# Fitting a minibinder to a TfoX C-terminal domain

How does a small protein grip a surface that mixes positive charges, exposed backbone and small hydrophobic patches? It has to cover the greasy parts while replacing the hydrogen bonds that polar groups lose when water leaves. A TfoX C-terminal domain-containing protein from Bacteroidota poses this problem for a 90-residue minibinder.

Target sequence: MGIVGAHNIGKVLELKLNEVGITTLKELKEMGTEKTFLLLYEKNKNTTRATLLSIEGAIQEIRWHNLDEKRVAELREFYDSVVEKRK

Starting binder: GPPPPRDIPALSAVYRNGEIIVRFRVDEVIFTLHLADDGGVRLFREHDGVEQEVDPYEHLDRYAVDGDDVTLHFYDDDADPVIVRARIQR

All structures and binding outcomes here are computed predictions, and none comes from an assay.

At the start, the binder loop carrying D55, Y57 and E58 meets the target's N8–L13 stretch and T51, while binder residues 75–80 reach target R49, W64 and R76. Every change is made to the binder, starting from the incumbent, the best design so far.

## 1. Q52E/D61Y

With Q52E/D61Y swapped in, does the binder hold the target any differently? Yes, it is predicted to hold on better, and becomes the incumbent.

Position 52 keeps its hydrogen bond to target N44. Where D61 only grazes target R63, tyrosine lies against both R63 and H65. That broader contact may help, though the two changes are not tested separately.

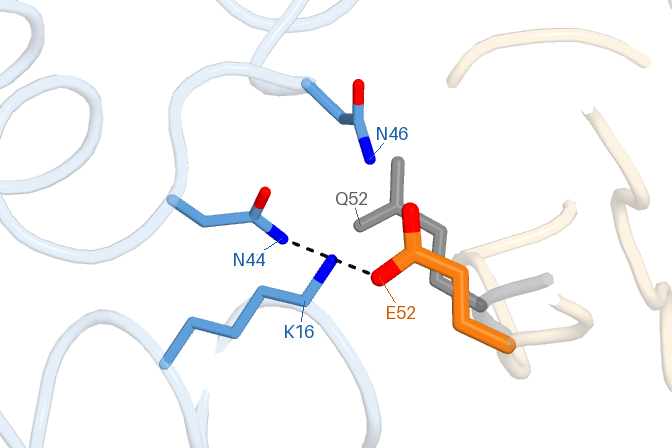
Q52E near target K16, N44 and N46, with the old side chain gray, the new one orange and target residues blue. Each close-up shows one of several predicted models, with close polar atoms joined by dashes; the text counts only contacts that most of the models share.

## 2. Y57F/E58R

Does Y57F/E58R leave binding better or worse than the incumbent's? Far worse, by prediction.

In the incumbent, Y57 rests on target N8 and G10, and E58 hydrogen-bonds to target T51. The variant cannot be placed reliably, so its contacts are unknown. Arginine may be too long or too positive here.

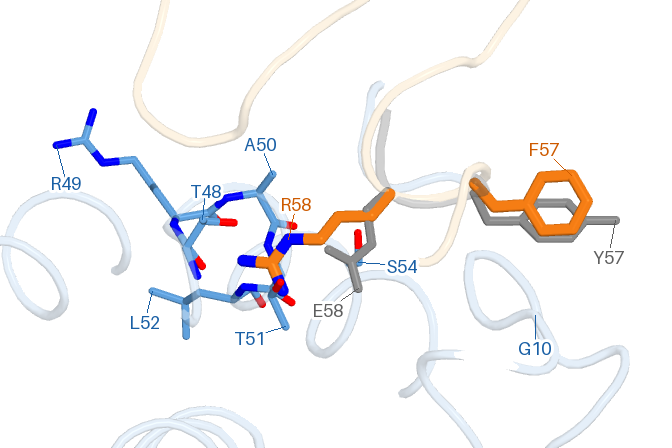
Y57F/E58R overlaid on the earlier pose, near target G10, T51 and S54.

## 3. E52Y/E58R

How does E52Y/E58R change binding? It sharply erodes predicted binding.

The glutamates that bond to target N44 and T51 are both gone, and no dependable arrangement emerges. Suspicion falls on E58R, shared with the previous variant, but it is not isolated.

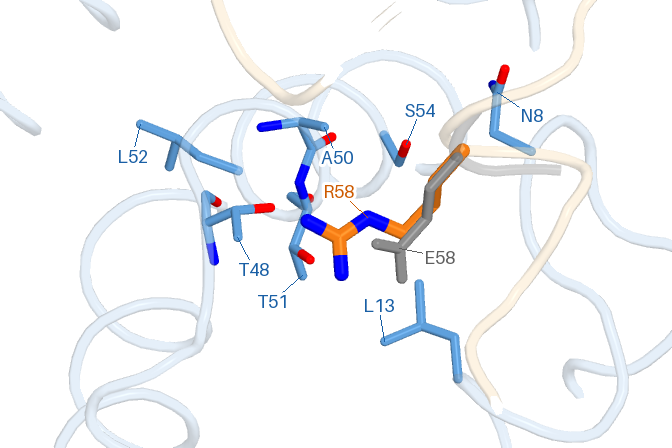
E58R overlaid on the earlier pose, near target A50, T51 and S54.

## 4. Y57A/R62Y

If the binder carries Y57A/R62Y, does binding get stronger? No, it is expected to weaken greatly.

Alanine removes the ring covering target N8 and G10, while binder R62 has no lasting contact to lose. Without a trustworthy model of the complex, the cause stays open.

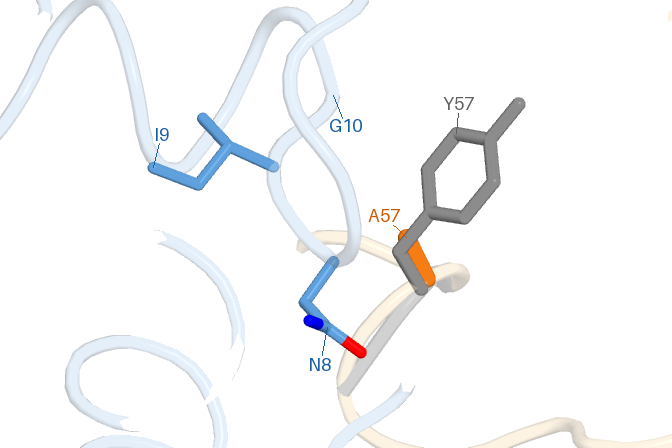
Y57A overlaid on the earlier pose, beside target N8, I9 and G10.

## 5. E52K/D78E

Does E52K/D78E give the target a stronger partner? No, a far weaker one is predicted.

Lysine reverses the charge beside target N44, and glutamate lengthens a loop residue whose backbone bonds to target R76. The variant's placement is uncertain, but repulsion between the new lysine and target K16 is plausible.

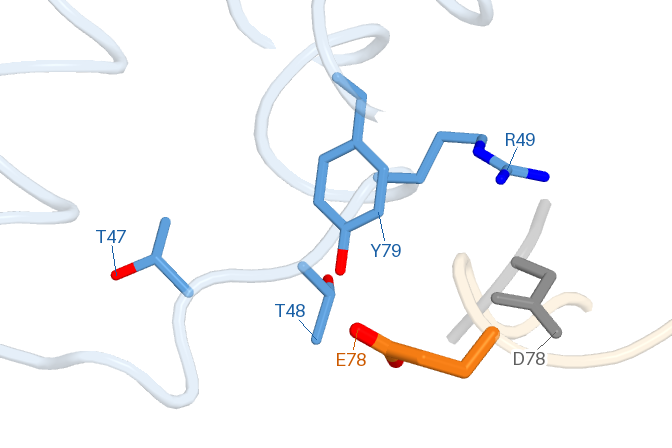
D78E overlaid on the earlier pose, near target T48, R49 and Y79.

## 6. Y57F/A79G

Does swapping in Y57F/A79G alter the binder's hold? Yes, the modelled hold improves, and this becomes the incumbent.

Phenylalanine keeps the contacts with target N8 and G10, adds I9, and gains a backbone hydrogen bond to target W64. Glycine gives up alanine's packing against W64 and its backbone bond to target R76. The binder may settle more comfortably, though either change could be responsible.

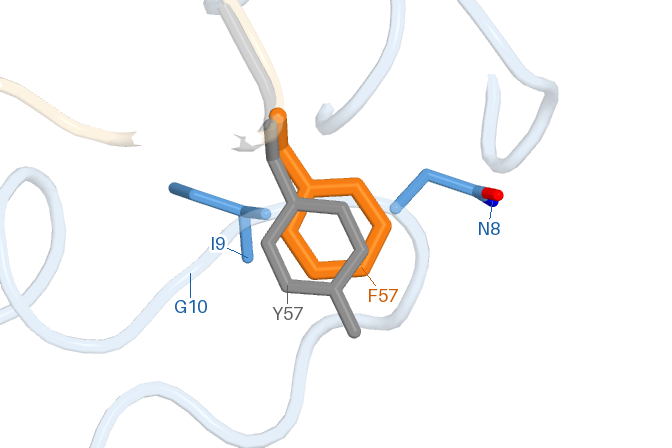
Y57F beside target N8, I9 and G10.

## 7. Y61H/D80N

Is binding better or worse with Y61H/D80N? Worse, in the prediction.

Histidine only brushes target R63 and H65, where tyrosine sits snugly. Neutral asparagine loses D80's salt bridge to target R76. Either loss could explain the decline.

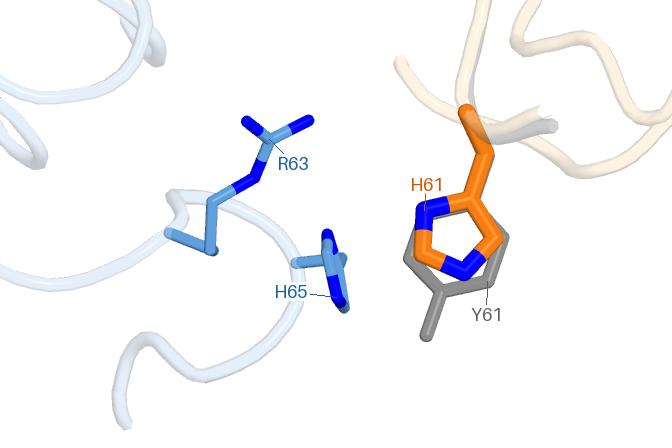
Y61H beside target R63 and H65.

## 8. P9R/E58D

What does P9R/E58D do to binding? It erodes computed binding.

Aspartate keeps the hydrogen bond to target T51 and adds one to S54, while position 9 makes no persistent contact in either form. These contacts do not explain the loss; replacing proline might disturb the binder's first strand.

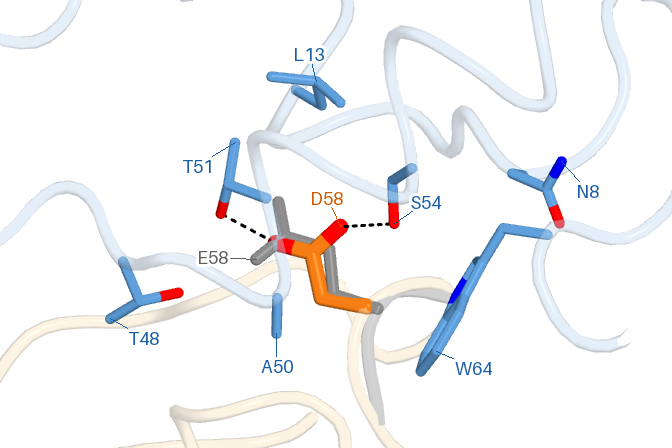
E58D near target A50, T51 and S54.

## 9. E52Y/E58Y

Would E52Y/E58Y strengthen binding? No, it is predicted to weaken it severely.

Position 52 trades target N44 for N46 and T48. Position 58 loses its bond to target T51, meeting A50 and W64 instead. Binder F57 and D77 also lose backbone bonds, suggesting that the bulky rings shift the interface.

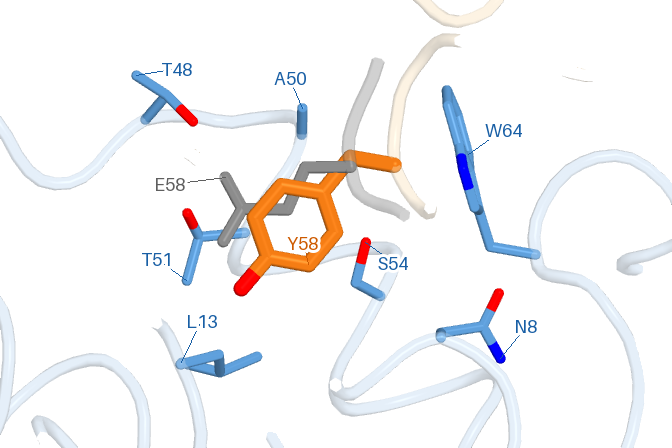
E58Y near target A50, T51 and W64.

## 10. F57A/Y61E

Is F57A/Y61E a stronger partner than the incumbent? No, it is modelled as roughly equivalent and is not kept.

Alanine still touches target N8 and I9 but loses G10 and the W64 bond. Glutamate replaces tyrosine's packing with a salt bridge to target R63, and binder E58 gains contact with target L13. Gains may offset losses.

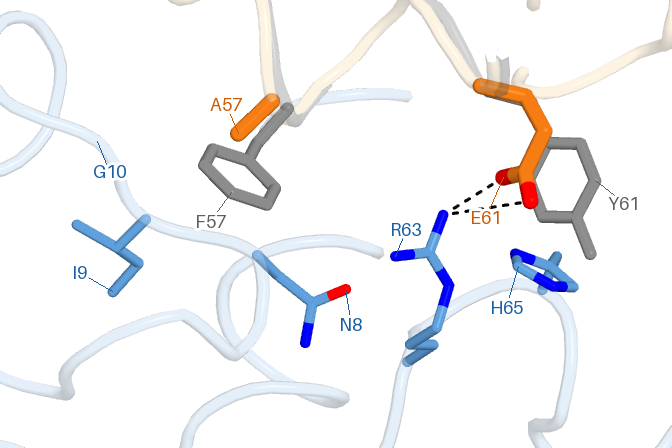
F57A/Y61E with target N8, I9, G10, R63 and H65.

## 11. E52T/H59F/G79E

Does the binder hold on differently with E52T/H59F/G79E? Yes, its predicted hold loosens.

F59 settles against target A50, and E79 forms salt bridges with target R49 and R76, where their predecessors make only glancing contact. However, threonine loses the bond to target N44, and binder F57 and D77 lose backbone bonds. The added attractions apparently fail to compensate.

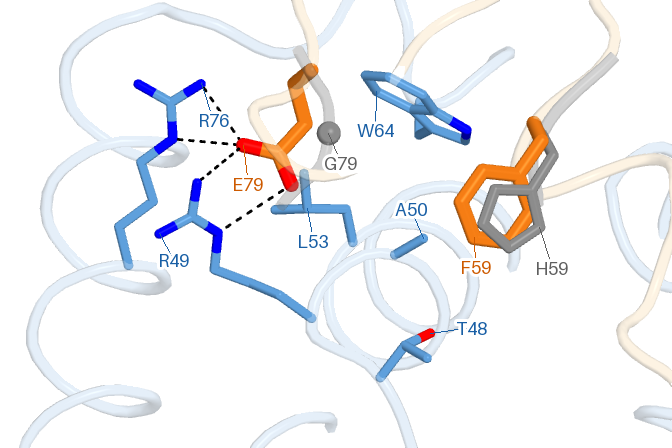
G79E and H59F near target R49, A50, W64 and R76.

## 12. E53Y/Y61I

Compared with the incumbent, how well does E53Y/Y61I bind the target? Far worse, as computed.

E53 lies against target V12, which tyrosine merely skims. Isoleucine at 61 keeps target H65 but lets go of R63, and binder D55 stops packing against target L13. Lost packing may outweigh a new salt bridge from binder E52 to target K16.

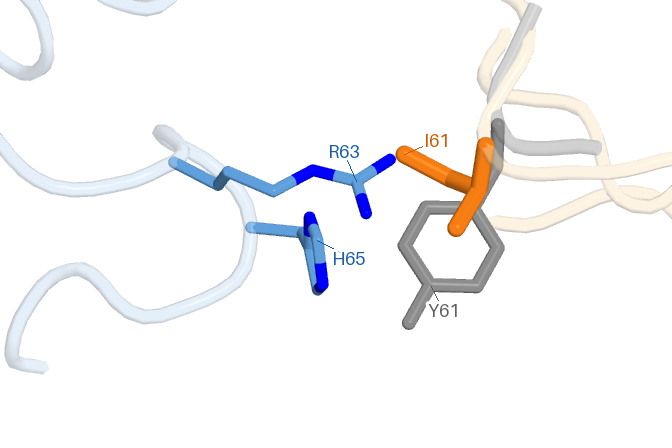
Y61I beside target R63 and H65.

## 13. E52R/L60A

How does E52R/L60A affect binding? Predicted binding falls steeply.

The incumbent's E52 bonds to target N44, while its L60 scarcely reaches target R63. The variant has no convincing placement. A positive charge near target K16 is again suspect, though leucine may also support the binder's loop.

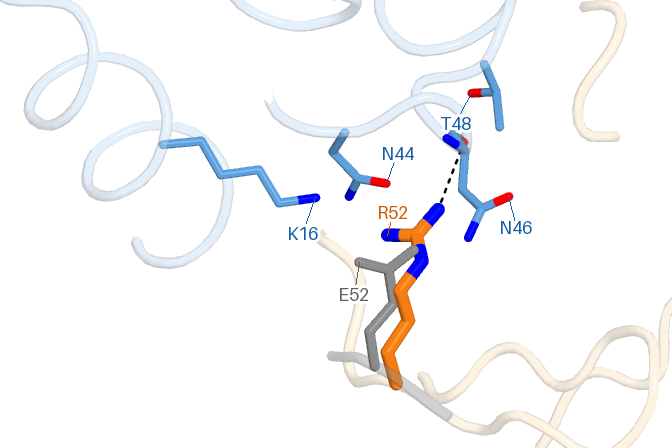
E52R near target K16, N44 and N46.

## 14. V50A/D55N/E58D

If the binder carries V50A/D55N/E58D, does binding strengthen? Yes, it is predicted to, making this the incumbent.

D55 bonds to the target backbone at G10 and L13; asparagine, which can donate as well as accept hydrogen bonds, does so at N8 and G10. D58 keeps target T51 and adds S54, and binder E52 gains a salt bridge to target K16. Position 50 makes no regular contact. Since E58D also appears in a losing variant, its value may depend on the accompanying changes.

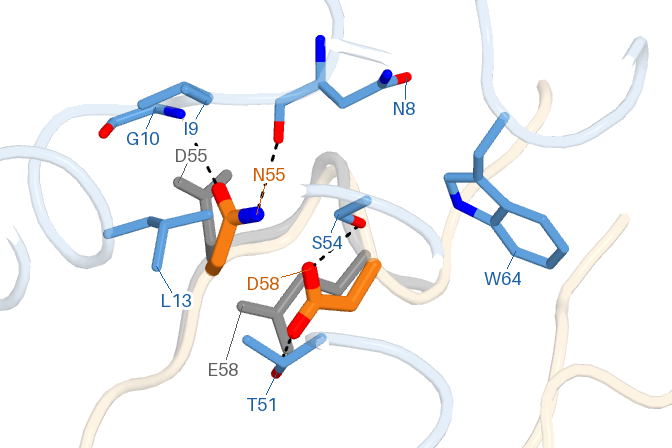
D55N and E58D near target N8, G10, T51 and S54.

## 15. N17D/E51V/F74W

Does N17D/E51V/F74W offer the target a stronger partner? No, about an equal one by prediction, so the incumbent stays.

None of these positions consistently touches the target before or after. Binder F57 loses contact with target I9 at little apparent cost.

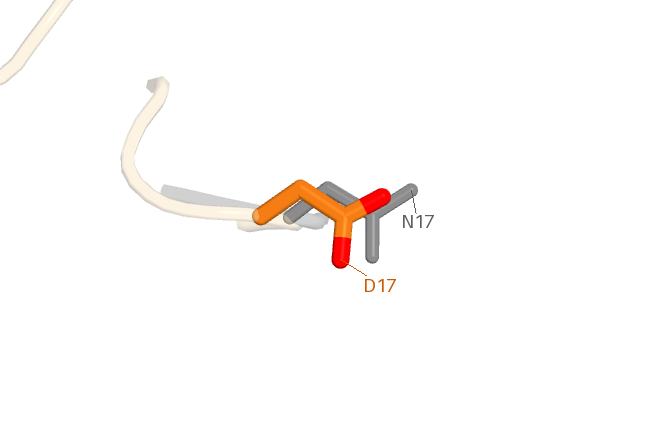
N17D, with no target residue close enough to draw.

## 16. E51V/F74W

With just E51V/F74W, is the hold any different? Not really; the modelled hold is much the same, and the incumbent remains.

Both positions stay off the interface, and binder F57 again loses target I9. Comparison with the previous variant suggests that N17D matters little.

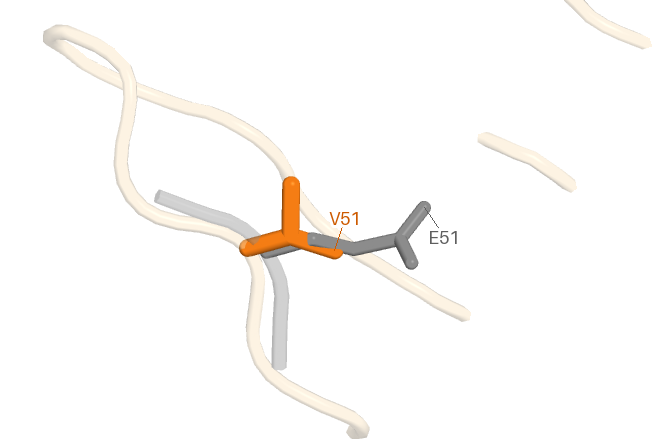
E51V, with no target residue near enough to show.

## 17. P2K/D58S/D78E

Is binding better or worse after P2K/D58S/D78E? Far worse, the prediction says.

Serine keeps the bond to target S54 but loses T51. E78 retains the salt bridge to target R49 but loses backbone bonds to R49 and R76. Position 2 gives up a faint contact with target E69. Aspartate's particular reach may matter at both 58 and 78.

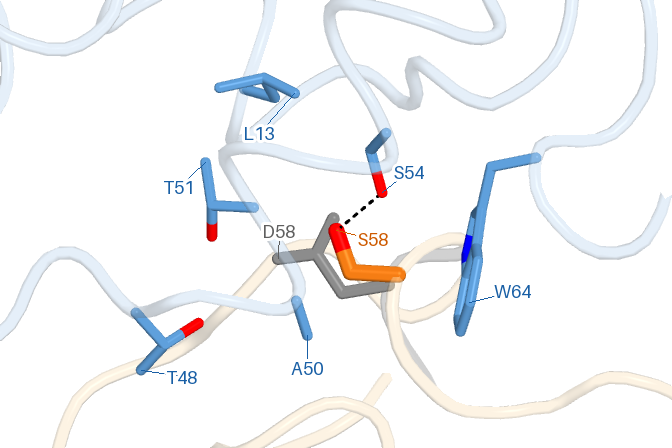
D58S near target A50, T51, S54 and W64.

## 18. D58E/L60A

What happens to binding with D58E/L60A? It is expected to erode badly.

Glutamate keeps target T51 and gains a backbone bond to W64, but loses S54. Position 60 shifts its light touch from target R63 to W64 and H65, while binder F57 and Y61 lose backbone bonds. Because earlier incumbents tolerate E58, loop distortion from L60A is plausible, though unproven.

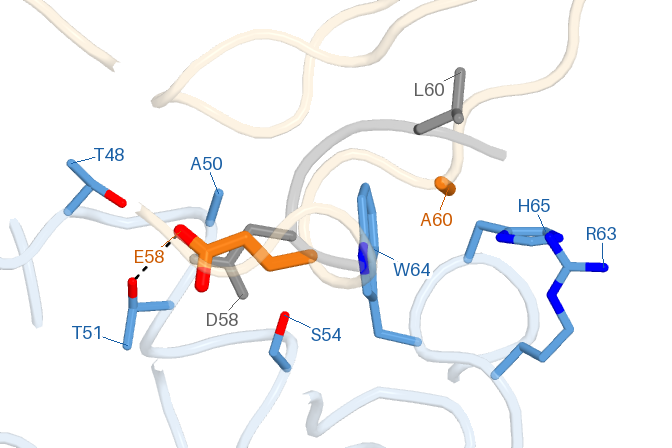
D58E/L60A near target T51, S54, R63 and W64.

## What does this target want from a binder?

The best design is variant 14, carrying V50A/Q52E/D55N/Y57F/E58D/D61Y/A79G. It is predicted to bind far better than the start, with a confidently modelled interface.

Final binder: GPPPPRDIPALSAVYRNGEIIVRFRVDEVIFTLHLADDGGVRLFREHDGAEEEVNPFDHLYRYAVDGDDVTLHFYDDDGDPVIVRARIQR

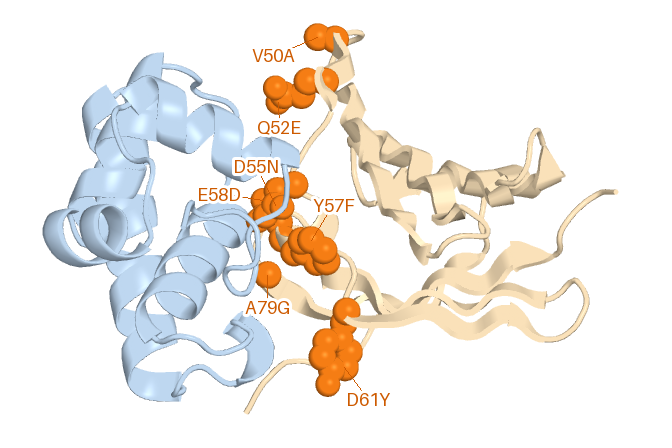
The final complex, with the target pale blue, the binder pale orange and side chains that differ from the start as orange spheres.

The predictions favor compact polar side chains in the binder's central loop: an amide at 55 for the target's exposed backbone, and aspartate at 58 for target T51 and S54. Aromatic rings at binder positions 57, 61 and 75 cover target N8–G10 and R63–H65, although alanine at 57 paired with glutamate at 61 does about as well.

They also favor acids facing the target's positive charges, with binder E52, D78 and D80 meeting target K16, R49 and R76 respectively. Binder E53 rests on target V12, and binder D77 pairs backbone to backbone with target R49 and A50.

The predictions discourage positive charges or tyrosine at 52 and 58, glutamate at 78, and alanine at 60, though each appears only alongside other changes. Above all, they favor preserving the loops' fit, since variants that gain a salt bridge can still fall behind when backbone bonds or packing are lost.